Redesigning a minibinder against a HicB family antitoxin

The target is a type II toxin-antitoxin system HicB family antitoxin from Rhizobium leguminosarum.

Target sequence: MTTYAYAATFEPTSTEGGFIVTFEDVPEAITEGRDMAEAYEMAMDALGVALRAYLQIGKPRPAPVAKGVMISPAPDVVAKIAVIETFQQAGITHHDLADRLGKNENAIRKLLDPDVRTKLPLLLRGLGAMGMRLEIQLRSAEVG

Starting binder sequence: SDALEIKRIYFAEQDERLRRRRREIQRRREASGGGDEEANAEYAAATRRLEALARLREEIERAQ

The two are predicted to dock like this:
């Protein structure tokens, strides 16, 4: 089972009820928020940016092994990373994926480009075309 | 190293996103002639976040 959730550490900044947020497994992702809700939102965003940076330089993302408050990027960011990673392992060509999706190769280049935004429906179709499904879990927002 | 490059990409993107948001807020401030107190506060907050980001970047780079 593949996960895109990583353990976050919330460190109080003391003076304003704010937090600095770090990820043990993704040390490049560091951010802050003025309260818990903002810190959580900033952490989701920071994690997404950091994981995308790994794709930009052609490196696999770190393994999520640490325990803690589990945070994942926004669903469309997760789906984009998942499409690119799945394609890298699928052993098929851009042309093959284009045929499966009924798209031209330019559309596939954009789909597989980590710097291009793709809406969630097409990302899910891409995963499905490669035999993958994205499942989403709802969790309580209570942290602490 | 790759870790250094990823950190540079991460901080550059976070800085760009904050600066873009601050420019949007500044356009609201200019439209109000400086009378939009909420936009003035948002601009100051964005400035403080850019300063915090710079401090975090320096701490990470020193630890390398």

All the structures and binding effects here come from computation, not measurement.

The first variant makes two swaps in the binder's first helix, K7H and Q14Y, and is predicted to be strongly detrimental. In the starting design, Lys7 lies against the target's Glu28 and Gln14 against its Val49. With histidine and tyrosine there, the binder cannot be placed reliably, so there are no new contacts to read and neither swap can be singled out. The starting design stays.

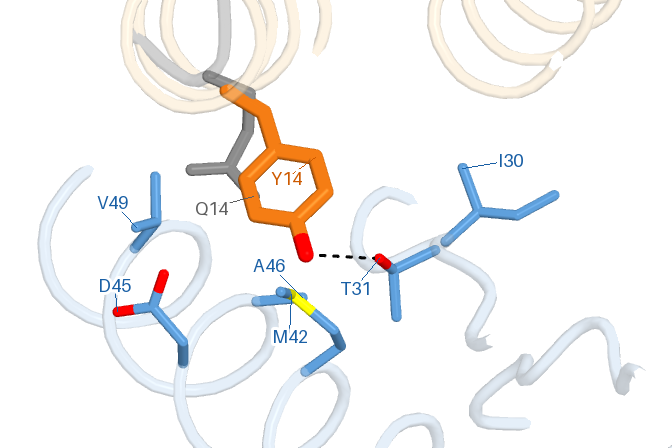
Q14Y beside the target's Met42, Asp45, Ala46 and Val49, with the old side chain gray, the new one orange and the target's residues blue. The close-ups each come from a single predicted structure, whose polar contacts are dashed; the text counts only contacts that most of the models share.

Taken alone, K7R is expected to bind much more tightly than the starting design. The contacts do little to explain it: lysine rests on Glu28 in a target loop, while arginine only grazes Pro27 and Glu28. Arginine keeps the positive charge and offers more reach and more hydrogen-bond donors, which may suit this acidic spot. This becomes the best design so far.

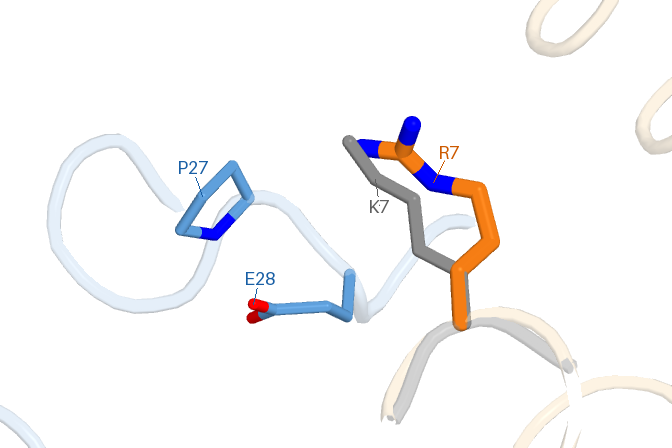
K7R next to the target's Pro27 and Glu28.

Pairing R7H with L56Y, in the second helix, points to a large predicted loss of affinity. His7 still meets the target's Glu28 but is shorter and mostly uncharged. Leu56 sits among the target's Ile20, Ile30, Thr31 and Glu32; tyrosine gains a hydrogen bond to Glu32 but loses Ile20 and Thr31. Giving up the arginine and loosening this greasy contact could both contribute, and neither swap is kept.

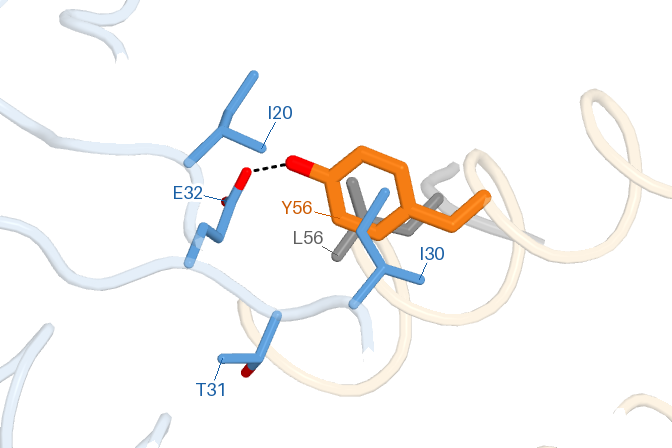
L56Y among the target's Ile20, Ile30, Thr31 and Glu32.

Once R49E and L56N are introduced in the second helix, the modelled interaction weakens. The binder's Arg49 forms salt bridges with the target's Glu32 and Glu38 and a hydrogen bond to the Glu32 backbone. Glutamate loses these, keeping only the contact with Met42, and brings negative charge to an acidic patch. The polar Asn56 retains only Ile30 of leucine's neighbors. Either could be costly, and both are dropped.

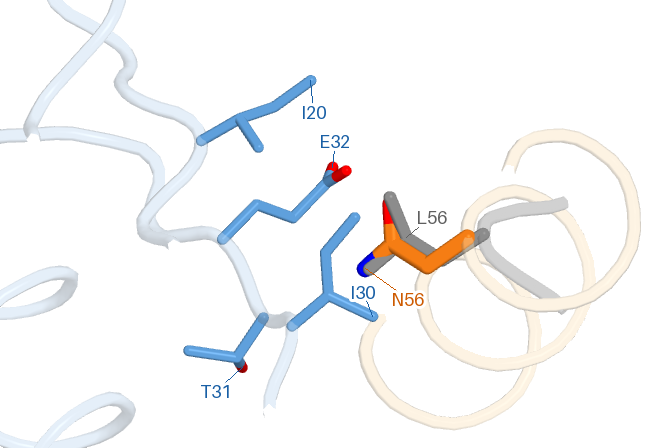
L56N with the target's Ile20, Ile30, Thr31 and Glu32.

The variant with I25A and R49H is predicted to be beneficial. Position 25, in the binder's first helix, has no lasting target contact as either residue. His49 gives up arginine's salt bridges and lies against the target's Glu38 and Met42, while the binder's Arg55 now pairs with Glu32. That pairing also appears in the two preceding variants, so it hardly explains the gain. A compact ring may fit better here, though an indirect effect of Ala25 is possible. Both swaps are carried forward.

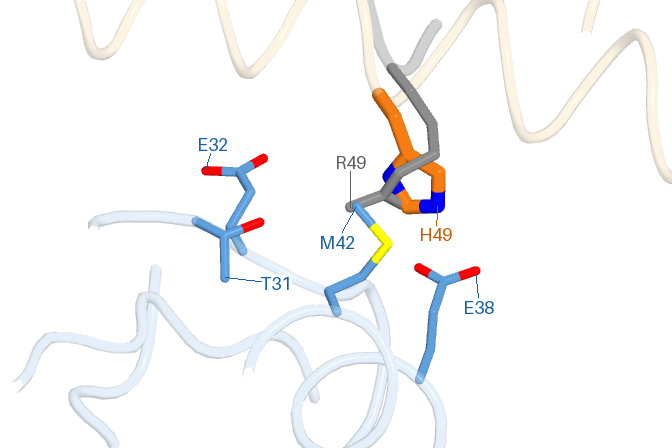
R49H near the target's Glu32, Glu38 and Met42.

With F11I and R17Q in its first helix, the binder is expected to hold far less tightly than the best design so far. Phe11 leans on the target's Ile30, a contact the shorter isoleucine does not maintain. Arg17 forms a salt bridge with Asp45 and rests on Val49 of the target helix, whereas glutamine only skims that surface. A hydrophobic contact and a charge pair go together, so their shares are unknown. Neither swap stays.

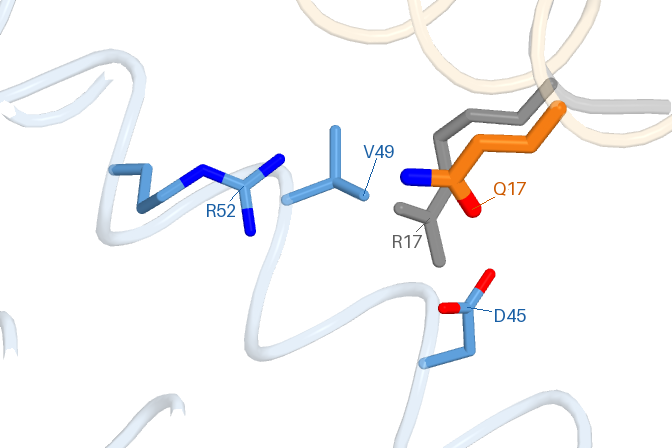
R17Q facing the target's Asp45, Val49 and Arg52.

For A3V, near the start of the first helix, the prediction is a large drop in affinity. Alanine and valine both just brush the target's Glu28, so the contacts offer no explanation. Valine branches close to the backbone and is a poorer helix former, which might unsettle this end of the binder. Ala3 remains.

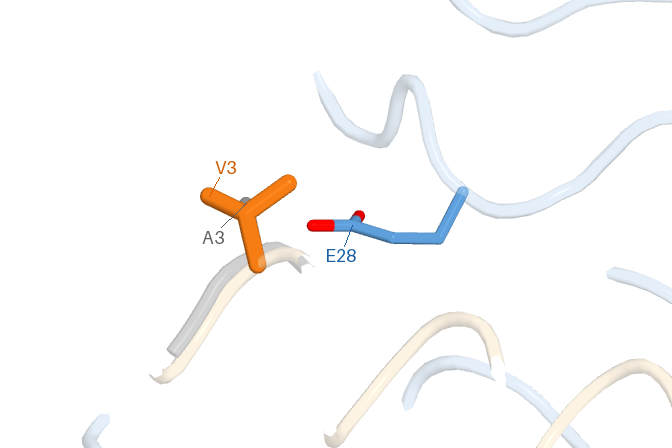
A3V beside the target's Glu28.

When Y10F and Q14M go into the first helix, predicted binding strengthens. Tyr10 sits between the target's loop and helix, touching Glu28, Ala29, Ile30, Ala46, Val49 and Ala50 and hydrogen bonding to the Ile30 backbone. Phenylalanine loses that bond and Glu28 but keeps the nonpolar neighbors. Met14 adds Ala46 to glutamine's contact with Val49. Elsewhere, the binder's His49 gains a hydrogen bond to Glu32 as Arg55 lets go of it. I infer that this groove prefers nonpolar side chains, though the credit belongs to the pair. This is now the best design so far.

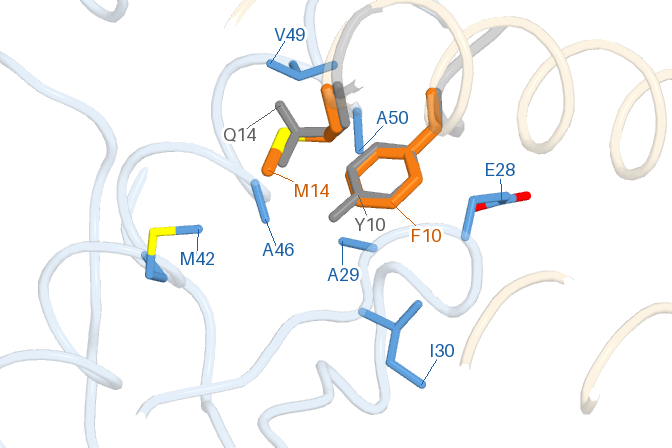
Y10F and Q14M against the target's Ala29, Ile30, Ala46, Val49 and Ala50.

Combining R7K and F10L is computed to be highly unfavorable. In the best design so far, Arg7 hydrogen bonds to the backbone of the target's Pro27 and rests on Glu28, while Phe10 fills the groove. The variant finds no dependable binding position. Returning to lysine undoes an earlier gain, and leucine may be too small to span the groove as the ring does. Both are discarded.

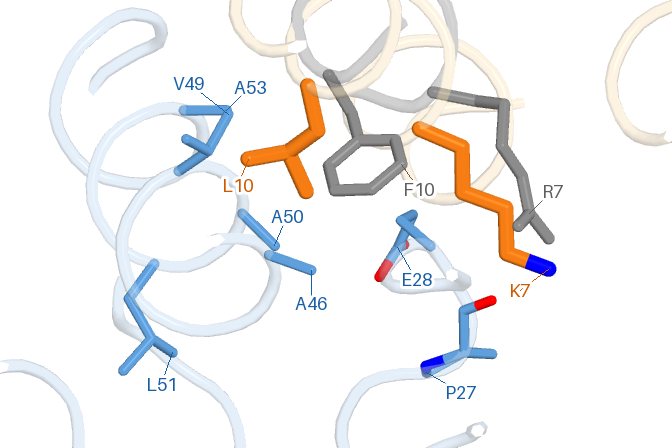
F10L and R7K, with the variant laid onto the earlier design's pose, near the target's Pro27, Glu28, Val49 and Ala50.

On its own, R7A is expected to bind less tightly. Alanine cannot make arginine's hydrogen bond to the target's Pro27 backbone and scarcely reaches Glu28. With only one change, this supports the idea that position 7 needs enough length to engage the loop. Arg7 is retained.

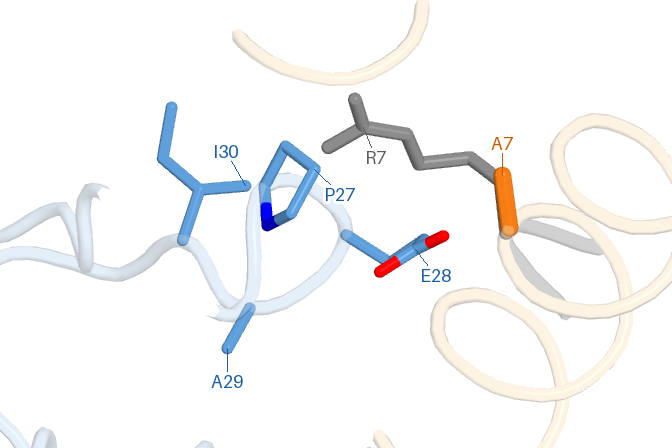
R7A alongside the target's loop from Pro27 to Ile30.

H49R together with L56F signals a predicted loss of affinity. Arg49 trades histidine's hydrogen bond to the target's Glu32 for a salt bridge with Glu38. Phe56 extends leucine's contacts with Ile30 and Thr31 to Ile20 and Glu32, but the binder's Ile60 comes off Ile30. The larger ring may hold the end of the second helix away, although the arginine could equally be responsible. The pair is not kept.

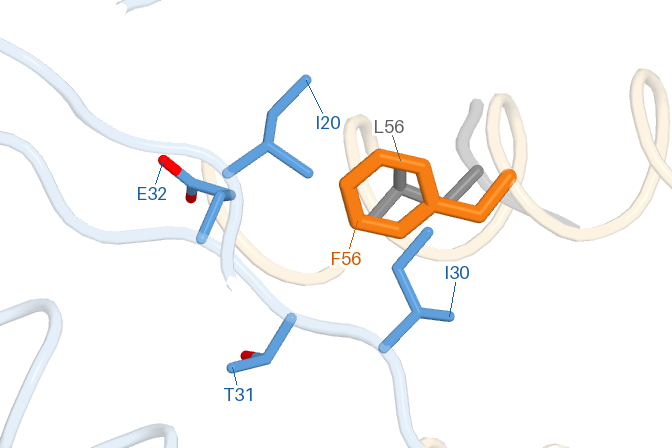
L56F amid the target's Ile20, Ile30, Thr31 and Glu32.

With F10K and H49R in place, the modelled interaction weakens. The binder also docks differently. Lys10 leaves most of phenylalanine's groove, keeping the target's Val49 and pairing with Asp45. Arg49 lands far from histidine's site, against Thr22 and Pro27, with hydrogen bonds to the Phe23 and Pro27 backbones. Since earlier designs hold Arg49 in the usual pose, the cost of burying lysine's charge is the likelier cause of the move. Phe10 and His49 stay.

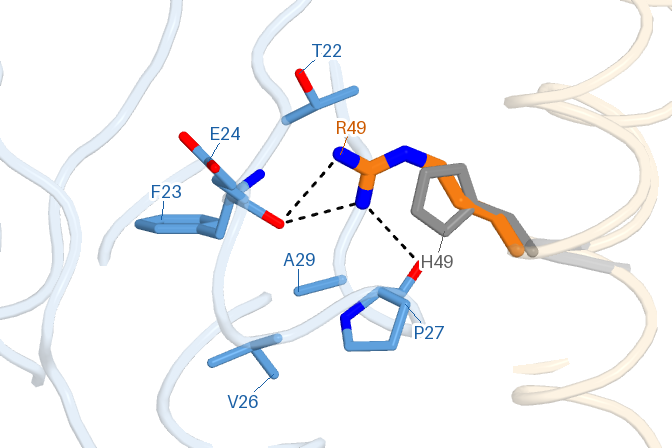
H49R, with the old binder laid onto the new pose, by the target's Thr22, Phe23 and Pro27.

The prediction for R48N with H49F, neighbors in the second helix, is strongly unfavorable. Arg48 lies along the target's Arg34, despite their like charges, and forms a salt bridge with Glu38; asparagine only brushes Arg34. Phe49 keeps histidine's contacts with Glu38 and Met42 but cannot hydrogen bond to Glu32. The binder's Asp2 and Arg21 also lose their salt bridges to Lys59 and Asp45. This widespread loss of polar contacts may account for the drop, and both swaps are rejected.

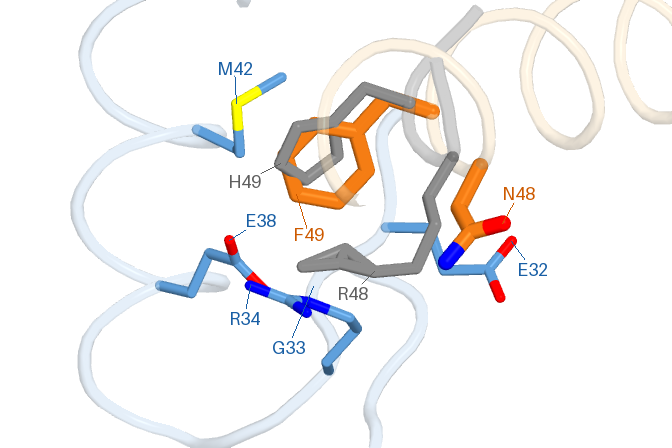
H49F and R48N near the target's Glu32, Arg34, Glu38 and Met42.

By itself, A52Y in the second helix is expected to loosen binding. The binder's Ala52 sits against Glu32 on a target strand, and tyrosine reaches Thr31 as well. Some contacts appear elsewhere, but the binder's Phe11 and Ile60 lose Ile30, and Leu56 loses Thr31. The ring seems to act as a wedge, disturbing the hydrophobic cluster nearby. Alanine stays.

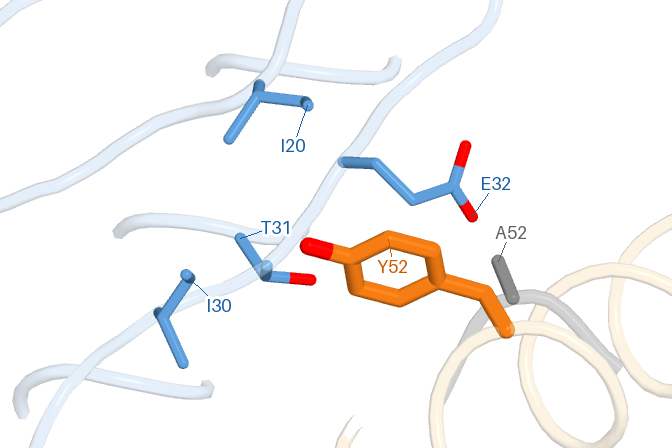
A52Y next to the target's Ile30, Thr31 and Glu32.

D2E with R48K brings a predicted reduction in affinity. At the start of the first helix, Glu2 reproduces aspartate's contact with the target's Ile57 and salt bridge with Lys59. Lys48 keeps arginine's charge but loses the bridge to Glu38 and hardly meets Arg34. The contacts point toward position 48, though the swaps are not separated. Neither is adopted.

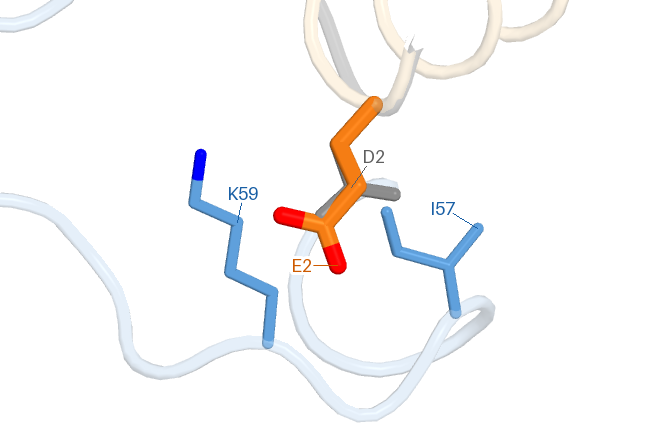
D2E beside the target's Ile57 and Lys59.

After R17Y and R48W are introduced, predicted binding is about unchanged. Tyr17 replaces the salt bridge to the target's Asp45 with a hydrogen bond and loses Val49. Trp48 gives up Glu38 but spreads over Glu32, Gly33 and Arg34. Both swaps remove a positive charge close to a target arginine, Arg52 and Arg34 respectively. That relief and the rings' broad surfaces may offset the lost bridges. The best design so far is unchanged.

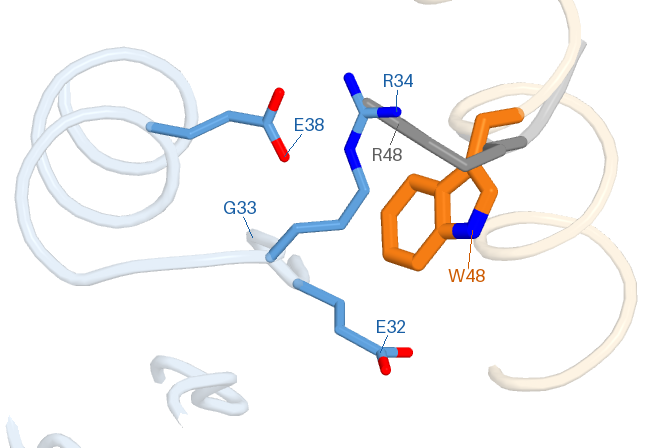
R48W over the target's Glu32, Gly33, Arg34 and Glu38.

The R7Y variant is computed to be essentially neutral. Like arginine, tyrosine hydrogen bonds to the target's Pro27 backbone and rests on Glu28, and it also lies against Pro27 itself. The binder's Ile60 slips off Ile30, with no evident net cost. This suggests that reaching the loop backbone matters more than positive charge, which the less favorable lysine also has. With no gain, Arg7 stays.

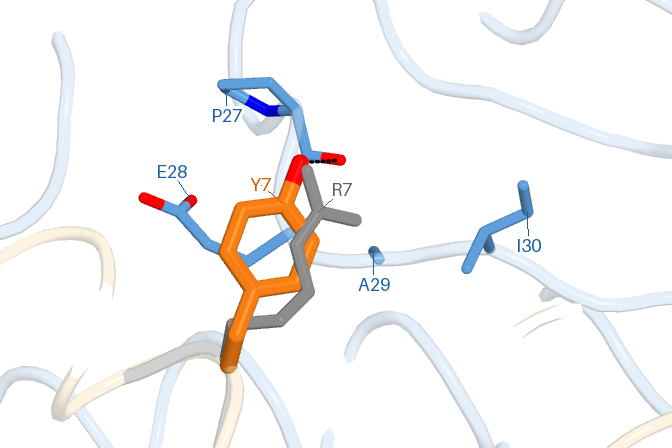
R7Y by the target's Pro27, Glu28, Ala29 and Ile30.

As a single swap, A52R is expected to bind less tightly than the best design so far. Arginine keeps alanine's contact with the target's Glu32 and adds a salt bridge to it, so the contacts alone do not account for the loss. Read alongside A52Y, it suggests that this position has little room for a large side chain. Ala52 is kept.

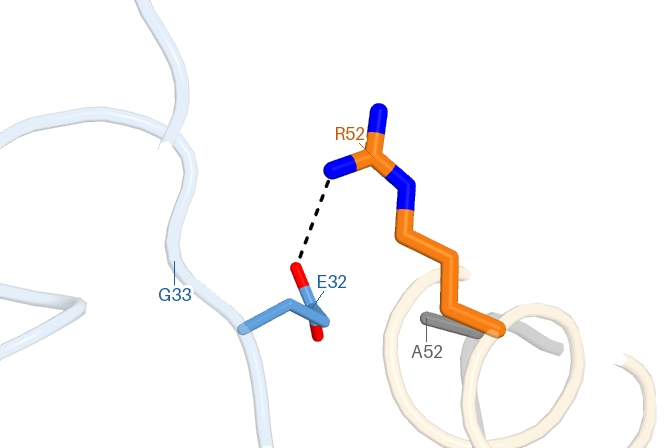
A52R against the target's Glu32 and Gly33.

The best design overall carries K7R, Y10F, Q14M, I25A and R49H. It has a confidently modelled interface and is predicted to bind far better than the starting design.

Final binder sequence: SDALEIRRIFFAEMDERLRRRRREAQRRREASGGGDEEANAEYAAATRHLEALARLREEIERAQ

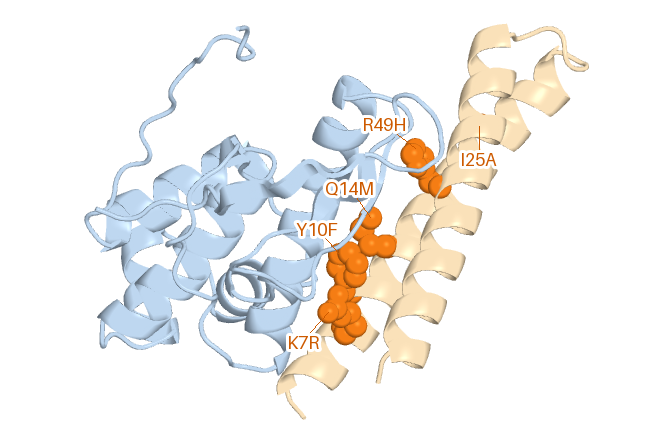
The whole final complex, with the target pale blue, the binder pale orange and the side chains that differ from the start as orange spheres.

The predictions favor a binder that covers the nonpolar groove between the target's Ile30 loop and its Ala46, Val49 and Ala50. That means an aromatic ring at binder position 10, with Phe10 and Met14 the best pairing tried, and Phe11 and Leu56 against Ile30. Position 7 appears to need a long side chain that can hydrogen bond to the Pro27 backbone, either arginine or tyrosine.

Around this core, the favored design has His49 by the target's Glu32, Glu38 and Met42, and salt bridges from the binder's Asp2, Glu13, Arg17 and Arg48 to the target's Lys59, Arg52, Asp45 and Glu38, respectively. Tyr17 and Trp48 together are a comparable alternative to the two arginines.

The predictions argue against valine at position 3, lysine or alanine at 7, and bulk at 52, even when it adds a salt bridge. More tentatively, since these come only from paired swaps, they disfavor histidine at 7, leucine or lysine at 10, shorter side chains at 11, 17 and 48, and replacing His49 or Leu56.